Swapping side chains on a nanobody against an isomerase subunit

The target is the isopropylmalate/citramalate isomerase small subunit from Methanocaldococcus jannaschii.

Target sequence: MRSIIKGRVWKFGNNVDTDAILPARYLVYTKPEELAQFVMTGADPDFPKKVKPGDIIVGGKNFGCGSSREHAPLGLKGAGISCVIAESFARIFYRNAINVGLPLIECKGISEKVNEGDELEVNLETGEIKNLTTGEVLKGQKLPEFMMEILEAGGLMPYLKKKMAESQ

Starting nanobody, numbered sequentially along the chain: QVQLVESGGGMVQPGGSLRLSCAASGFTFDTIRMSWVRRAPGKGPEWVSDISAEGDFAYYADSVKGRFTISRDNAKNTLYLQMNSLKPEDTALYYCVKIELGEEGVDESWGQGTQVTVSS

Every structure here, like every gain, loss or tie, is a computational estimate rather than a measurement.

The first step is F57L/G102E/G105S, which per the model probably leaves recognition of the target intact. In the binder's CDR2 loop, F57 rests against target T30, E70, H71 and L74. Leucine keeps only T30 and H71, though new packing elsewhere may compensate. In CDR3, positions 102 and 105 only graze the target before and after. The starting sequence remains the working design.

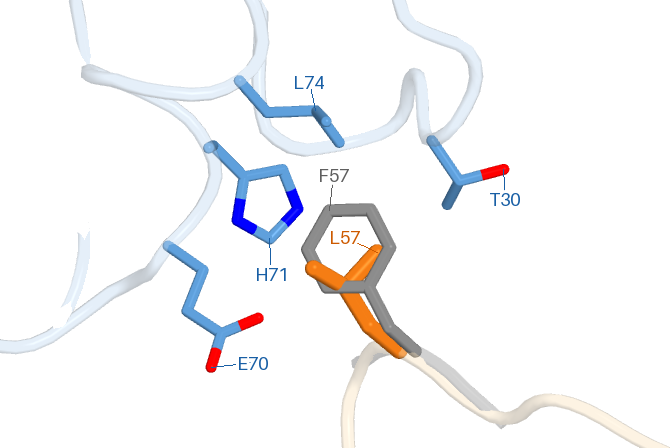
F57L beside target T30, E70, H71 and L74, with the old side chain gray, the new one orange and the target's residues blue. Here and below, any dashes link polar atoms that lie close in one sampled model; some don't hold up in repeat predictions, and the text doesn't count them.

With D50L, predicted binding is on par with the working design, and the swap is not kept. Aspartate and leucine at this CDR2 position both lie against target M157, so the charge seems dispensable, yet a greasier partner for the methionine brings no clear benefit.

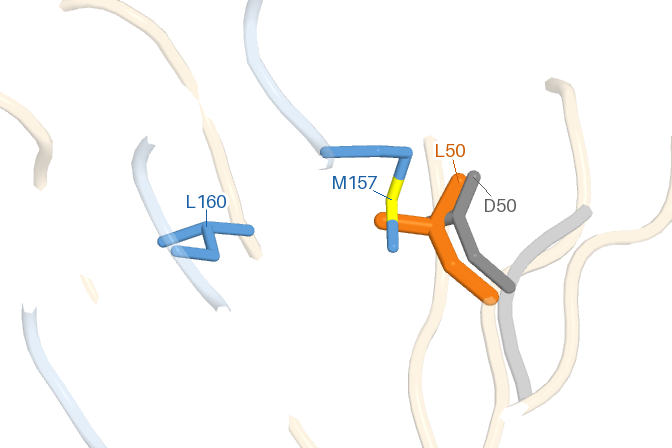
D50L with target M157 and L160.

Bearing E54G/I99V/E108L, the binder is predicted to bind more strongly. Glycine in CDR2 gives up a hydrogen bond to target S68 and packing against R69. In CDR3, the smaller V99 merely brushes target L156 and L160, where isoleucine packed against L160, and L108 makes no lasting contact where glutamate grazed L160. These thinner contacts do not explain the gain, and no single swap can claim it. All three enter the working design.

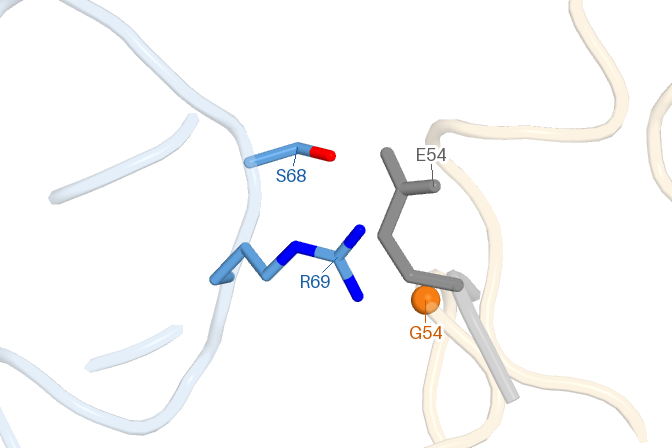
E54G with target S68 and R69.

D50W/S52K/F57G probably makes a far worse binder, by the model's estimate, and is discarded. These CDR2 positions had touched target M157, E70 and the patch around H71, respectively. The variant cannot be placed reliably, so its contacts are unknown. Crowding by tryptophan or lysine and loss of the F57 ring are all plausible causes.

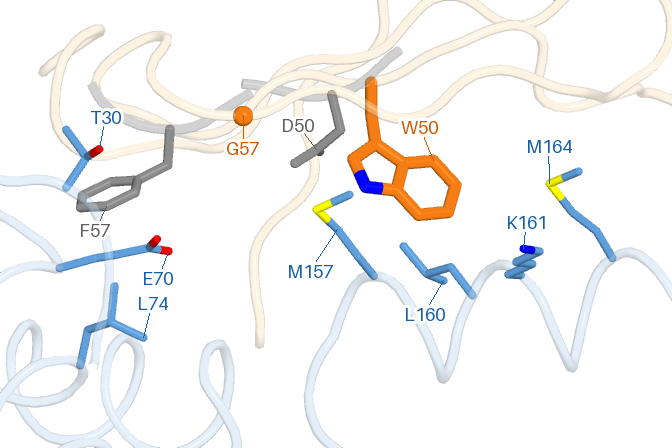
D50W and F57G with target T30, E70, L74, M157, L160, K161 and M164.

For F57T/E103W, predicted affinity is lower than the working design's, so neither swap stays. Threonine trades the ring's broad packing for a hydrogen bond to target E70. In CDR3, where E103 only skimmed target F146, tryptophan settles against Y94, Q141, P144 and M147. One reading is that this new surface cannot repay the loss of a hydrophobic side chain at 57.

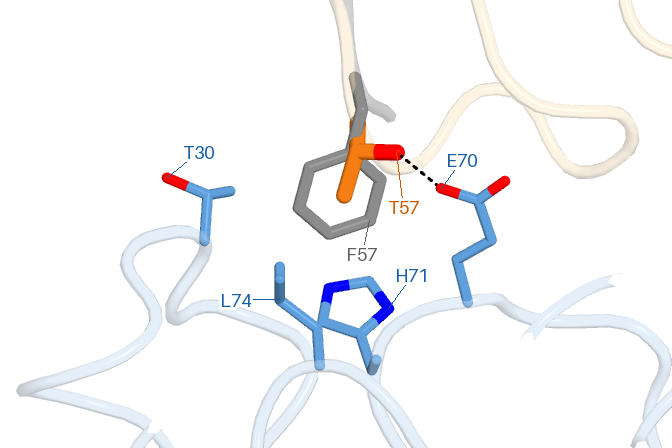
F57T with target T30, E70, H71 and L74.

Per the model, T31E/L101R/E104F probably impairs recognition severely, and the set is dropped. Beforehand, T31 in CDR1 lies against target I92, while in CDR3, L101 nestles against target R95, I98 and F146, and E104 hardly reaches F146. No dependable arrangement emerges afterward. Arginine at 101 would bring positive charge to a largely greasy patch beside target R95, a likely problem, although the other swaps may contribute.

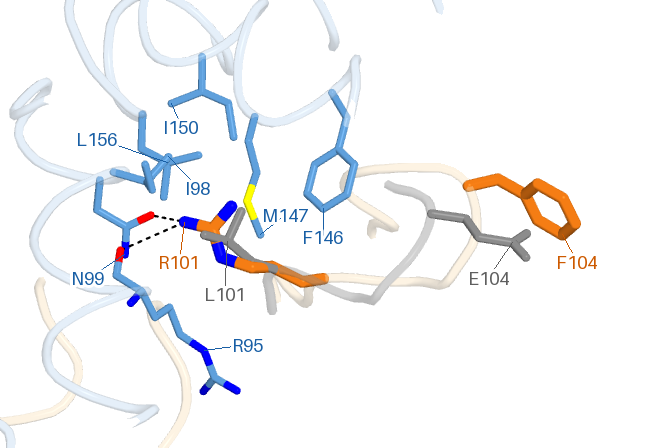
L101R and E104F amid target residues including R95, I98 and F146.

With D56T/V99L/G105S, the modelled binder is likely much looser than the working design, which stands. In CDR2, threonine still touches target H71 but loses the salt bridge that D56 made with target R69. L99 packs more fully against target L160, and position 105 remains peripheral. The missing charge pair is the natural suspect, but leucine's shape could also be a poor fit at 99.

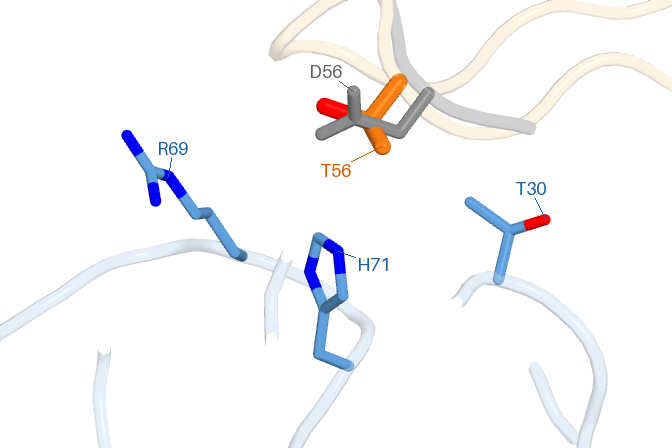
D56T with target T30, R69 and H71.

Carrying G54H alone, the binder is expected to hold the target more strongly. Where glycine had no stable contact, histidine hydrogen-bonds to target S68 and leans on R69. The original glutamate made the same kinds of contact, so histidine's merit may lie in making them with a flat, mostly neutral ring, without adding negative charge near the binder's own D56. H54 joins the working design.

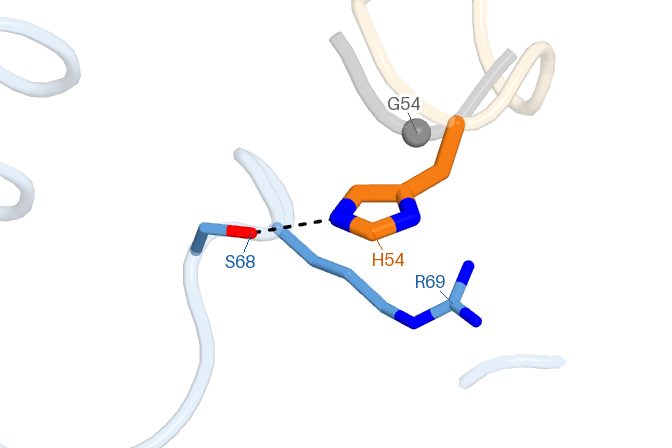
G54H with target S68 and R69.

H54D/F57K is predicted to give a much poorer binder and is set aside. Aspartate forms a salt bridge with target R69 but loses the hydrogen bond to S68. Lysine bonds to the backbone of target T30 and still meets H71, yet gives up the ring's packing on E70 and L74. New polar contacts apparently cannot replace the two rings, perhaps because charged groups are costly to pull out of water.

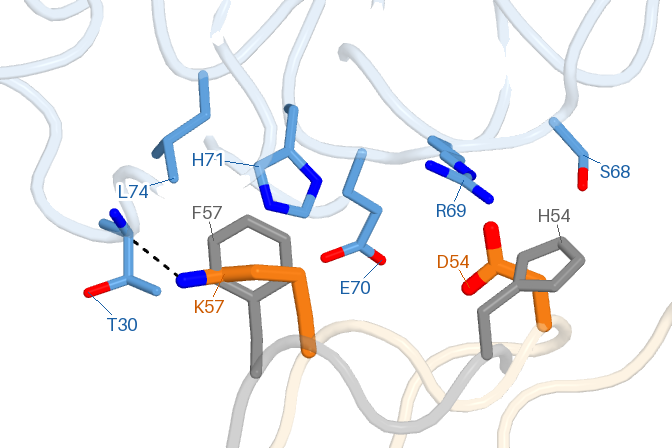
F57K and H54D with target T30, S68, R69, E70, H71 and L74.

For R33K/D56Y, computed affinity falls far below that of the working design, and both swaps are left behind. Lysine in CDR1 preserves arginine's salt bridge to target E70 and adds contact with M157. Tyrosine lies against target R69 and H71 but cannot pair charges with R69. A second large drop on replacing D56 strengthens the case for that salt bridge, though R33K may share the blame.

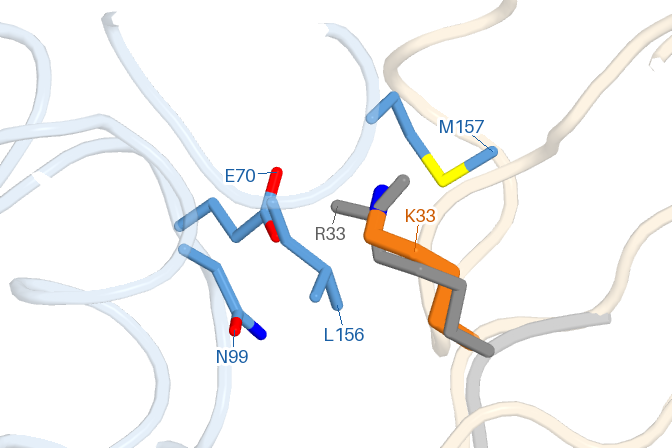
R33K with target E70, N99, L156 and M157.

According to the model, E103L/E104L probably leaves recognition about where it was. Both CDR3 positions just skim target F146, whether acidic or hydrophobic, which suggests they are too peripheral for this change to matter. A few contacts appear elsewhere, including a hydrogen bond from binder Y59 to target K161, but the working design stays as it is.

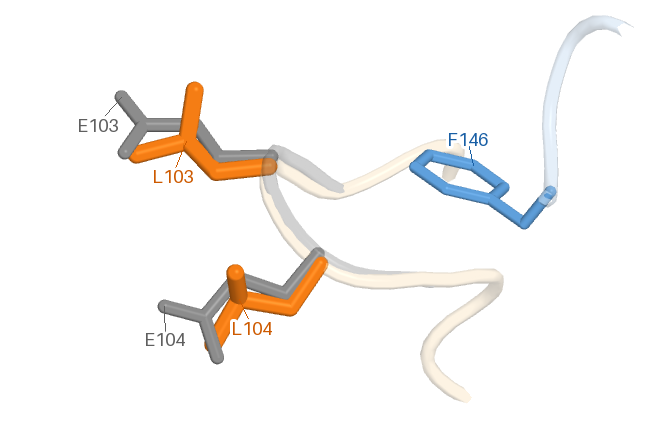
E103L and E104L with target F146.

With S52D/E103P, predicted binding is slightly tighter than the working design's, and both swaps carry forward. S52 has only a glancing contact with target E70 at this stage, and aspartate puts a like charge near that glutamate, which is normally unfavorable. Position 103 still just brushes target F146. The contacts do not account for the small gain. Proline might stiffen CDR3 helpfully, but neither swap is tested alone.

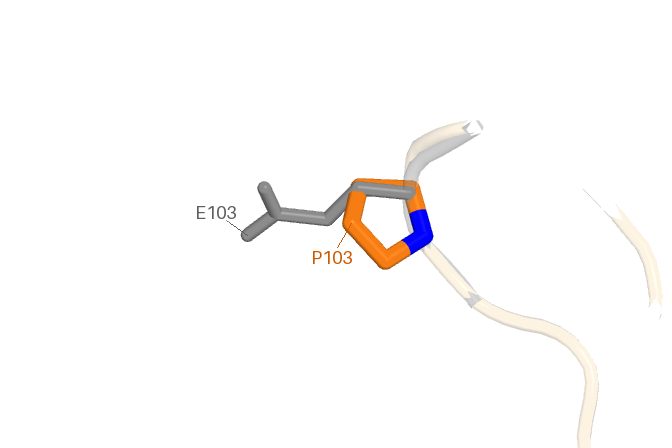
E103P, with no target residue near enough to draw.

Bearing G102L, the binder is predicted to bind with about the same strength, so glycine stays. Like glycine, leucine scarcely reaches target F146 and M147. Glutamate behaved similarly in the first step, suggesting that these side chains find little to grip from position 102.

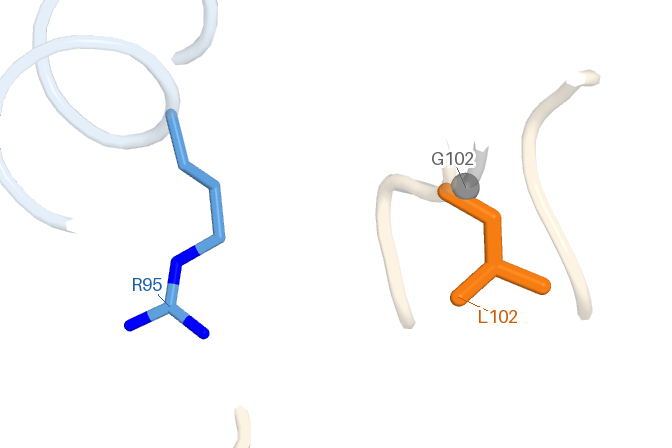
G102L with target R95.

D52Y/V99L probably makes a far worse binder, the model indicates, and is not adopted. In the working design, D52 sits near target E70, and V99 now packs against target L156 and L160. The variant has no trustworthy placement, so crowding is only a guess. Still, both steps containing V99L fare badly, as do both that put a large residue at 52.

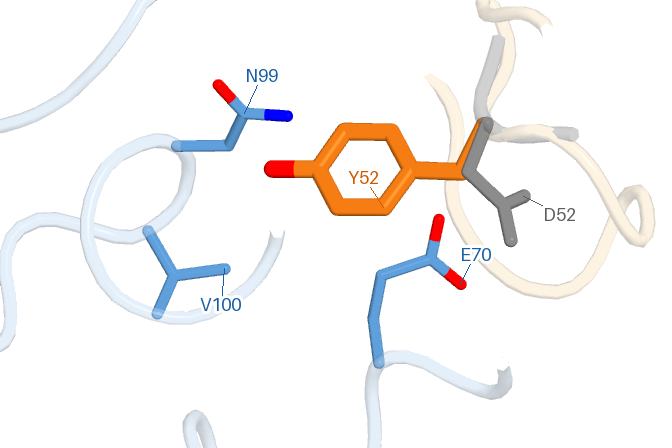
D52Y with target E70, N99 and V100.

The best design overall carries S52D/E54H/I99V/E103P/E108L relative to the start. It is predicted to be a far better binder than the starting nanobody, with a confidently modelled interface.

Final sequence: QVQLVESGGGMVQPGGSLRLSCAASGFTFDTIRMSWVRRAPGKGPEWVSDIDAHGDFAYYADSVKGRFTISRDNAKNTLYLQMNSLKPEDTALYYCVKVELGPEGVDLSWGQGTQVTVSS

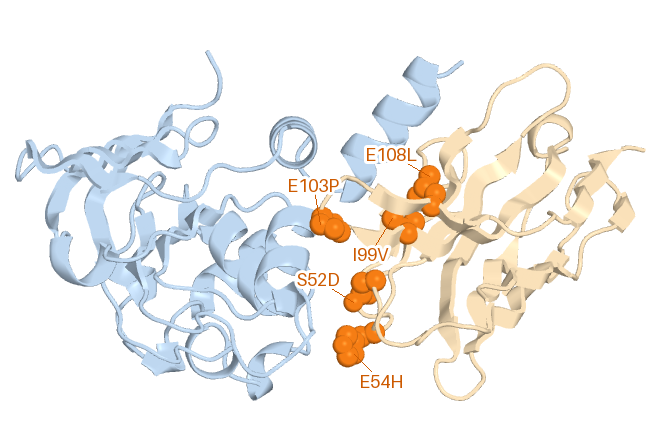
The whole final complex, with the target pale blue, the binder pale orange and side chains that differ from the start as orange spheres.

Around the target's S68 to H71 stretch, the predictions favor charge pairs flanked by rings. On the binder, that means a positive residue at 33 for target E70, aspartate at 56 for target R69, and histidine at 54 for target S68 and R69, the only improvement traced to a single swap. Binder position 57 appears to need a sizable hydrophobic side chain against target T30 and H71, with phenylalanine also reaching E70 and L74.

Along the target's helices, the predictions favor hydrophobic packing. Binder L101 covers target R95, I98 and F146, while binder V99, V106 and L108 gather around target L160. The framework's V37, W47 and W110, never varied here, all meet target M164.

The predictions give little reason to add leucines at binder positions 102 to 104. They disfavor designs that remove D56, put glycine or a polar residue at 57, charge position 101, or place tryptophan at 50, a large residue at 52 or leucine at 99. Each of those warnings comes from swaps made in combination, so the best supported are the recurring ones, especially to keep the acid at 56 and a hydrophobic side chain at 57.